The target is the toxin component of a Bacillota toxin-antitoxin system: MLTDLFLAQLKQWAAEDPEITALLVVGSYARGTNKADSDLDLVILTSRKADMVKGPSFVARFGDVERQQTEEYGACTSVRAWYRDGREIEFGLVEPSWASVPLDSGTHRVLSDGYLVLADKEGLFTDLKL

The starting binder is a nanobody, numbered sequentially rather than by an antibody scheme: QVQLQESGGGLVQPGGSLRLSCAASGLTSNNYDRSWYRQAPGKERELVATTTGGGGETQYADSVKGRFTISRDNAKNTVSLQMNSLKPEDTAVYYCNLEIITKIYYGEYWGQGTQVTVSS

The site spans several strands of the target, their adjoining loops and a helical stretch carrying target Arg109. The binder's CDR1 loop lies against target Glu72 and Tyr73, while CDR3 reaches across the strands, pairing its Lys103 with target Asp39 and Asp41. Residues belong to the binder unless marked as the target's. Nothing here is measured in a lab; every structure and outcome is a computed prediction.

Does p.Ile101Asn/p.Tyr106Ser make this a better or a worse binder?

Result: A better binder, by prediction, and the new running best. Ile101 has no steady contact, whereas Asn101 hydrogen-bonds to target Arg109. Ser106 keeps the tyrosine's contacts with target Gly106 and Arg109. Compact polar groups may suit this charged helix, but neither edit can be credited alone.

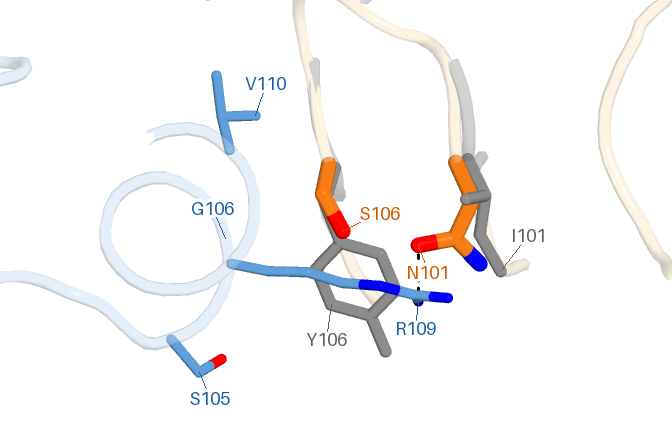
The edits p.Ile101Asn/p.Tyr106Ser near target Gly106 and Arg109, with old side chains gray, new ones orange and target residues blue. Here and below, any dashes link polar atoms that lie close in one sampled model; the description keeps to bonds found in a majority of the models.

Does p.Thr28Lys improve binding, or is it a liability?

Result: Neither; it is predicted to be neutral and is not kept. Lysine still rests on target Glu72 but loses threonine's hydrogen bonds to that backbone. A new bond from Tyr105 to the backbone of target Tyr73 may compensate.

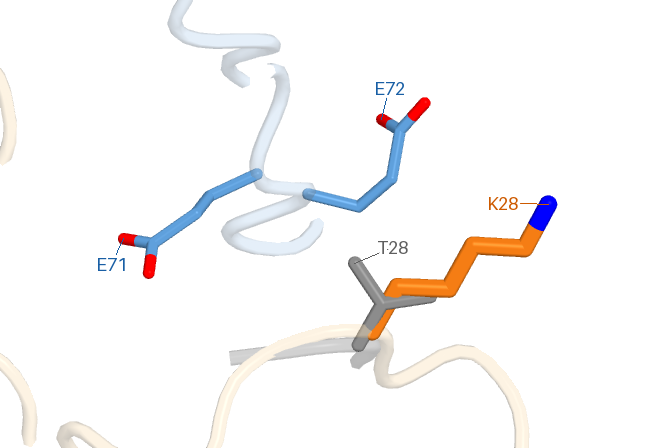
The edit p.Thr28Lys beside target Glu71 and Glu72.

What would you expect p.Ser29Thr/p.Ile104Asn/p.Ser106Gly to do to binding?

Result: It is predicted to weaken it greatly, so the running best stands. Beforehand, Ser29 touches target Glu71 and Tyr73, Ser106 meets the helix, and Ile104 sits on target Val43, Cys76, Ser78 and Glu90. The variant cannot be placed reliably. Putting a polar amide on that partly hydrophobic patch is a plausible cause, though not an isolated one.

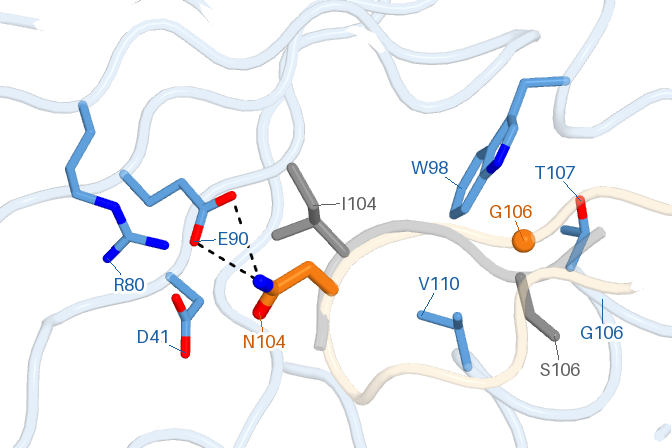
The edits p.Ile104Asn/p.Ser106Gly with target Asp41, Glu90 and Gly106.

Is the binder better or worse with p.Tyr105Asn?

Result: Far worse, as modelled, and the edit is dropped. Tyr105 lies against target Tyr73, Ala75 and Cys76; with asparagine, no dependable complex emerges. The small amide probably cannot replace the ring's broad packing surface.

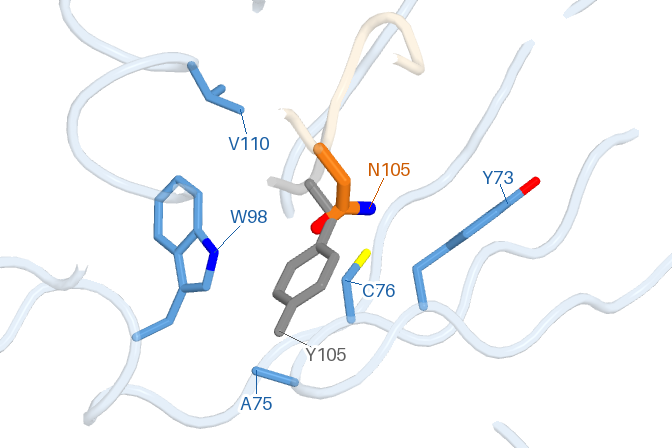
The edit p.Tyr105Asn among target Tyr73, Ala75, Cys76 and Trp98.

Is p.Ser29Val/p.Tyr105Leu/p.Ser106Ala a help or a liability?

Result: A large predicted liability, also discarded. The edits strip hydroxyls from the serines facing target Glu71 and Arg109 and remove the ring beside target Tyr73, leaving the binder's placement uncertain. Leucine may be a poor substitute for a flat ring, but either serine edit could contribute.

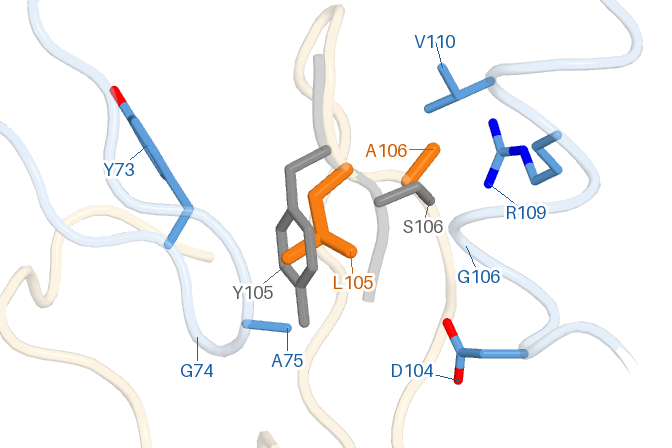
The edits p.Tyr105Leu/p.Ser106Ala with target Tyr73, Ala75, Gly106 and Arg109.

What, if anything, should p.Glu99Asp do to binding strength?

Result: Next to nothing, by prediction, so Glu99 stays. The shorter acid in CDR3 preserves the salt bridge to target Arg109. Asn101 loses its hydrogen bond to that arginine, which suggests the bond is dispensable.

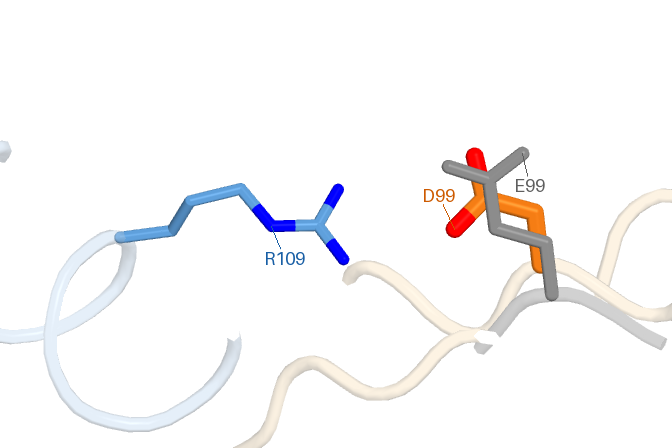
The edit p.Glu99Asp beside target Arg109.

Would you call the binder better or worse after p.Ser106Glu?

Result: Worse, as computed, and serine remains. Ser106 fits against target Gly106 and Arg109, while the glutamate variant has no trustworthy placement. An acid might be expected to favor arginine, so perhaps it fits this spot poorly.

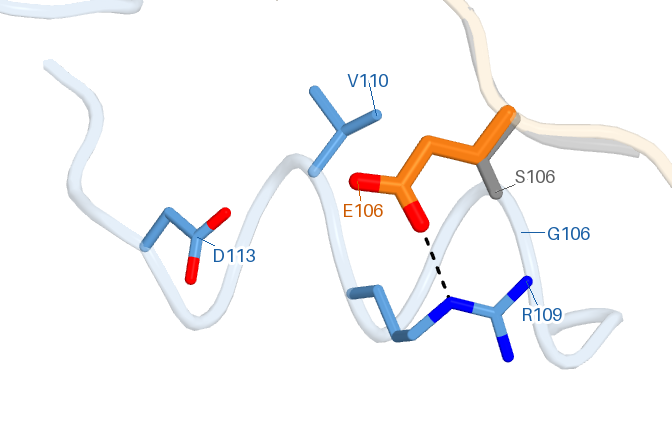
The edit p.Ser106Glu near target Gly106, Arg109 and Asp113.

Does p.Asn101Gly aid binding or hinder it?

Result: It is predicted to hinder it and is set aside. Glycine removes the side chain that bonds to target Arg109, and the complex becomes uncertain. Since that bond disappears harmlessly with p.Glu99Asp, added flexibility in CDR3 may be the better explanation.

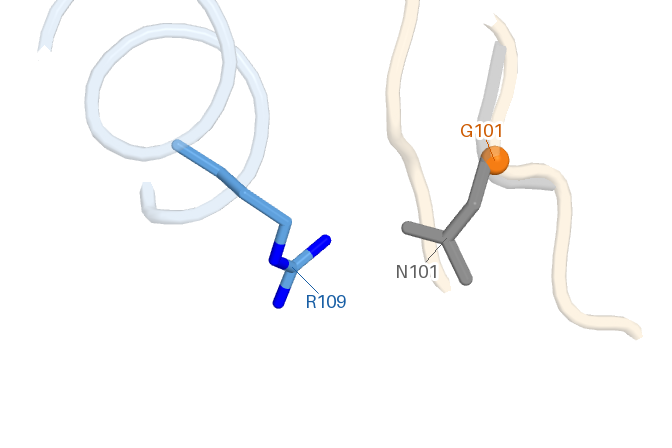
The edit p.Asn101Gly beside target Arg109.

How do you expect binding to respond to p.Thr28Gln?

Result: It strengthens, by prediction, and Gln28 joins the running best. Glutamine keeps the packing and the backbone-to-backbone bond with target Glu72, although threonine's additional bond goes. Nearby, Ser29 gains a hydrogen bond to target Glu71, and Tyr32 settles against target Tyr73 and bonds to its backbone. The benefit may come from how CDR1 sits as a whole.

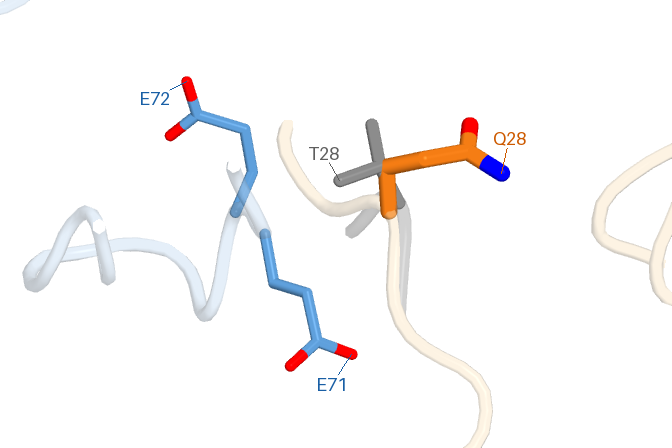
The edit p.Thr28Gln with target Glu71 and Glu72.

Does p.Tyr109Gln give a better binder or a worse one?

Result: A worse one, as modelled, so tyrosine stays. Tyr109, in CDR3, hydrogen-bonds to the backbone of target Tyr73. Glutamine finds no lasting contact, perhaps for lack of reach, and Thr102 also loses its contact with that target tyrosine.

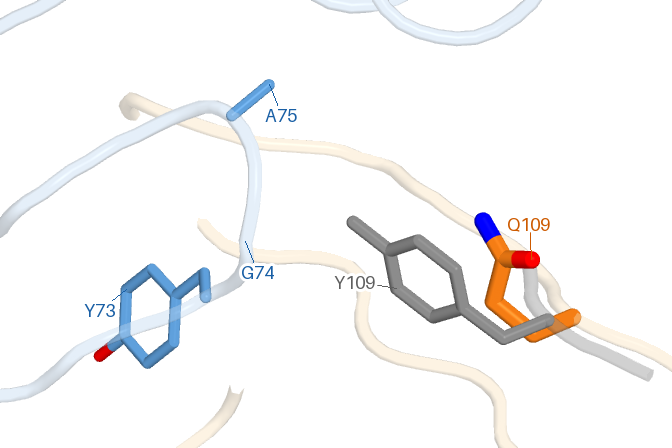
The edit p.Tyr109Gln near target Tyr73, Gly74 and Ala75.

Does p.Ser29Asn/p.Ser106Phe improve binding, or count against it?

Result: It counts heavily against predicted binding and is dropped. Asn29 only grazes target Glu71 and Tyr73, losing serine's hydrogen bond. Phe106 still touches the helix but lacks the hydrogen bond to target Arg109. Gln28, Tyr32 and Tyr109 also lose their bonds to the target backbone. The damage appears to spread across both loops, and cannot be assigned to one edit.

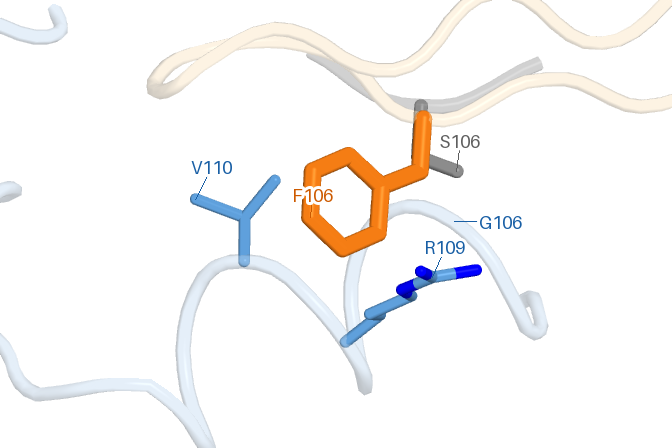
The edit p.Ser106Phe against target Gly106, Arg109 and Val110.

What would you expect from p.Thr102Ile?

Result: Stronger predicted binding, and a new running best. Both residues touch target Tyr73, but isoleucine offers its ring more hydrocarbon, a likely advantage. Ser29 gains a hydrogen bond to that tyrosine, Asn31 moves into contact with it, and Glu99 gains a salt bridge to target Arg109. In exchange, Tyr32 loses its packing on target Tyr73, and both Tyr32 and Tyr109 lose their bonds to its backbone.

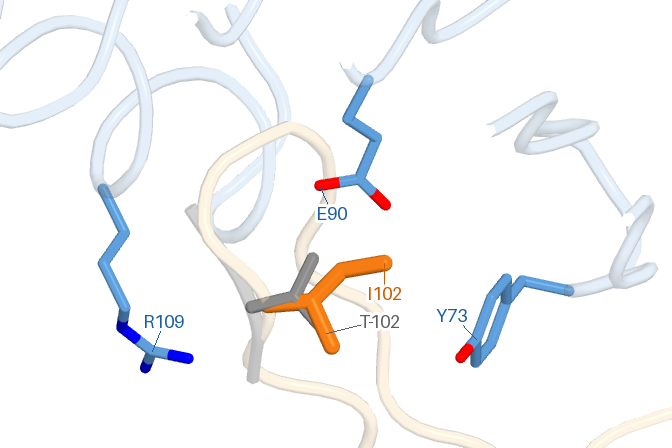
The edit p.Thr102Ile with target Tyr73, Glu90 and Arg109.

Will p.Asn101Arg leave the binder better or worse?

Result: Neither; the prediction is comparable, and Asn101 stays. Arginine still lies against target Arg109 but trades a hydrogen bond for a nearby like charge. The contacts do not explain why this costs so little.

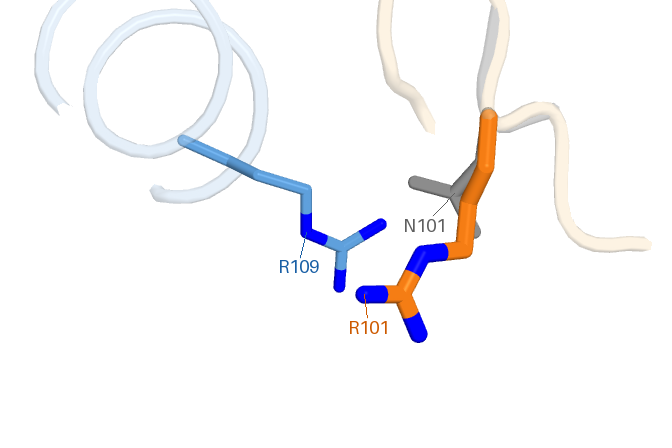
The edit p.Asn101Arg beside target Arg109.

Is p.Gly26Ser/p.Ser29Leu/p.Ile104Leu an improvement or a liability?

Result: A severe liability, as computed, and it is not kept. In the running best, Gly26 skims target Glu72 and Gly74, Ser29 bonds to target Glu71 and Tyr73, and Ile104 nestles among the strands. The variant has no reliable arrangement to inspect. Lost serine bonds, altered branching at 104 or reduced backbone freedom at 26 could each be responsible.

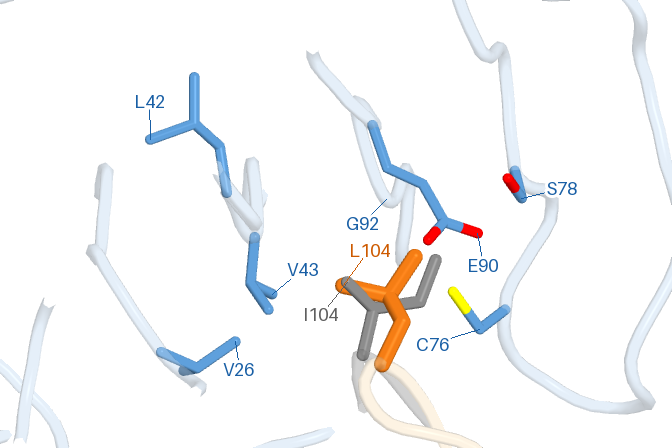
The edit p.Ile104Leu among target Val43, Cys76, Ser78 and Glu90.

What should p.Glu99Asp do to binding in the present running best?

Result: Essentially nothing, by prediction, and Glu99 remains. This time aspartate scarcely reaches target Arg109, so the salt bridge goes along with Asn101's hydrogen bond. Neither interaction seems to contribute much.

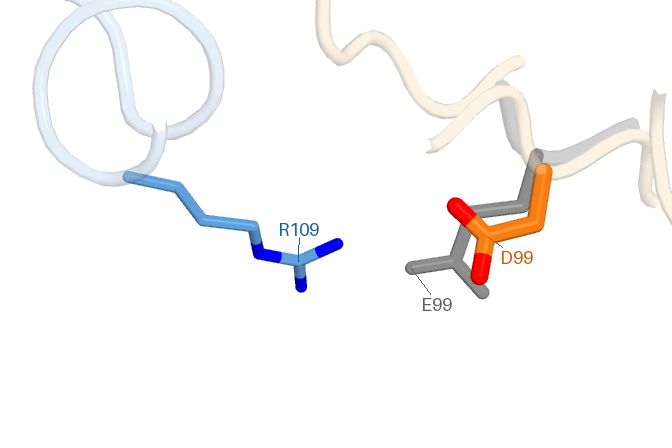
The edit p.Glu99Asp with target Arg109.

Does p.Ile100Gln make for a better or a worse binder?

Result: A far worse one, as modelled, so isoleucine stays. Ile100 leans on target Tyr73, whereas the glutamine variant cannot be positioned with confidence. A polar amide probably disrupts the hydrophobic packing around that ring.

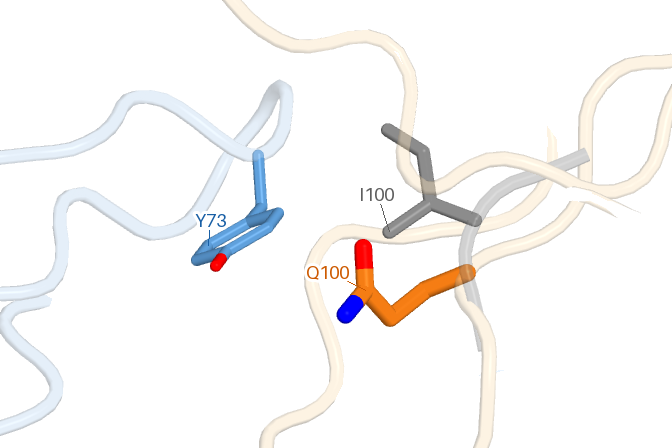
The edit p.Ile100Gln beside target Tyr73.

Does p.Arg34Met/p.Ile102Leu/p.Tyr105Phe help binding or harm it?

Result: It is predicted to help, and all three edits are carried forward. Position 34, in CDR1, has no steady target contact before or after. Leu102 stays on target Tyr73, and Phe105 retains contact with target Tyr73, Ala75, Cys76 and Trp98, so the hydroxyl at 105 appears unnecessary. Glu99's salt bridge and Asn101's packing with target Arg109 are lost. The contacts do not explain the gain or single out one edit.

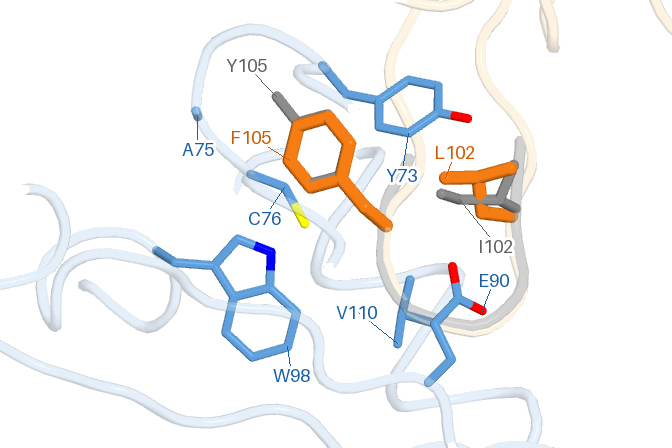
The edits p.Ile102Leu/p.Tyr105Phe with target Tyr73, Ala75, Cys76 and Trp98.

This design is the best overall, with a confidently modelled interface and far better predicted binding than the start: QVQLQESGGGLVQPGGSLRLSCAASGLQSNNYDMSWYRQAPGKERELVATTTGGGGETQYADSVKGRFTISRDNAKNTVSLQMNSLKPEDTAVYYCNLEINLKIFSGEYWGQGTQVTVSS

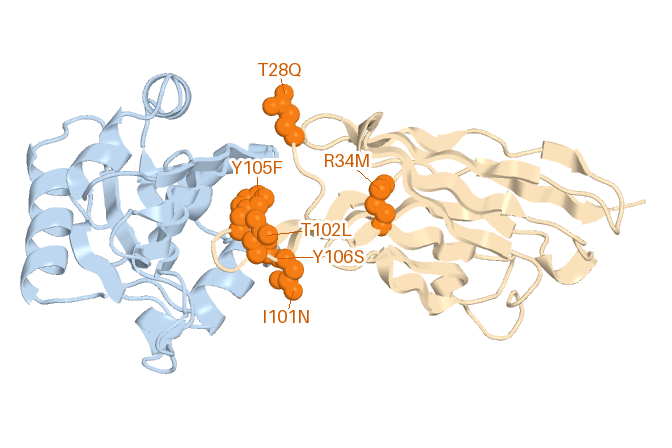
The whole final complex, with the target pale blue, the binder pale orange and side chains that differ from the start as orange spheres.

The predictions favor a binder that surrounds target Tyr73, using hydrophobic Leu27, Ile100 and leucine or isoleucine at 102, with an aromatic ring at 105. Ile104 covers the neighboring strands, and Lys103, never edited, pairs with target Asp39 and Asp41. In CDR1, Gly26 and Gln28 bond to the target backbone, while small, polar Ser29 bonds to target Glu71 and Tyr73. Serine suits position 106 against the helix, whereas bonds from positions 99 and 101 to target Arg109 look optional.

The predictions disfavor polar amides at 100 and 105, glycine at 101, glutamate at 106 and glutamine at 109. Ser29 and Ile104 also seem worth preserving, although their replacements are only seen alongside other edits.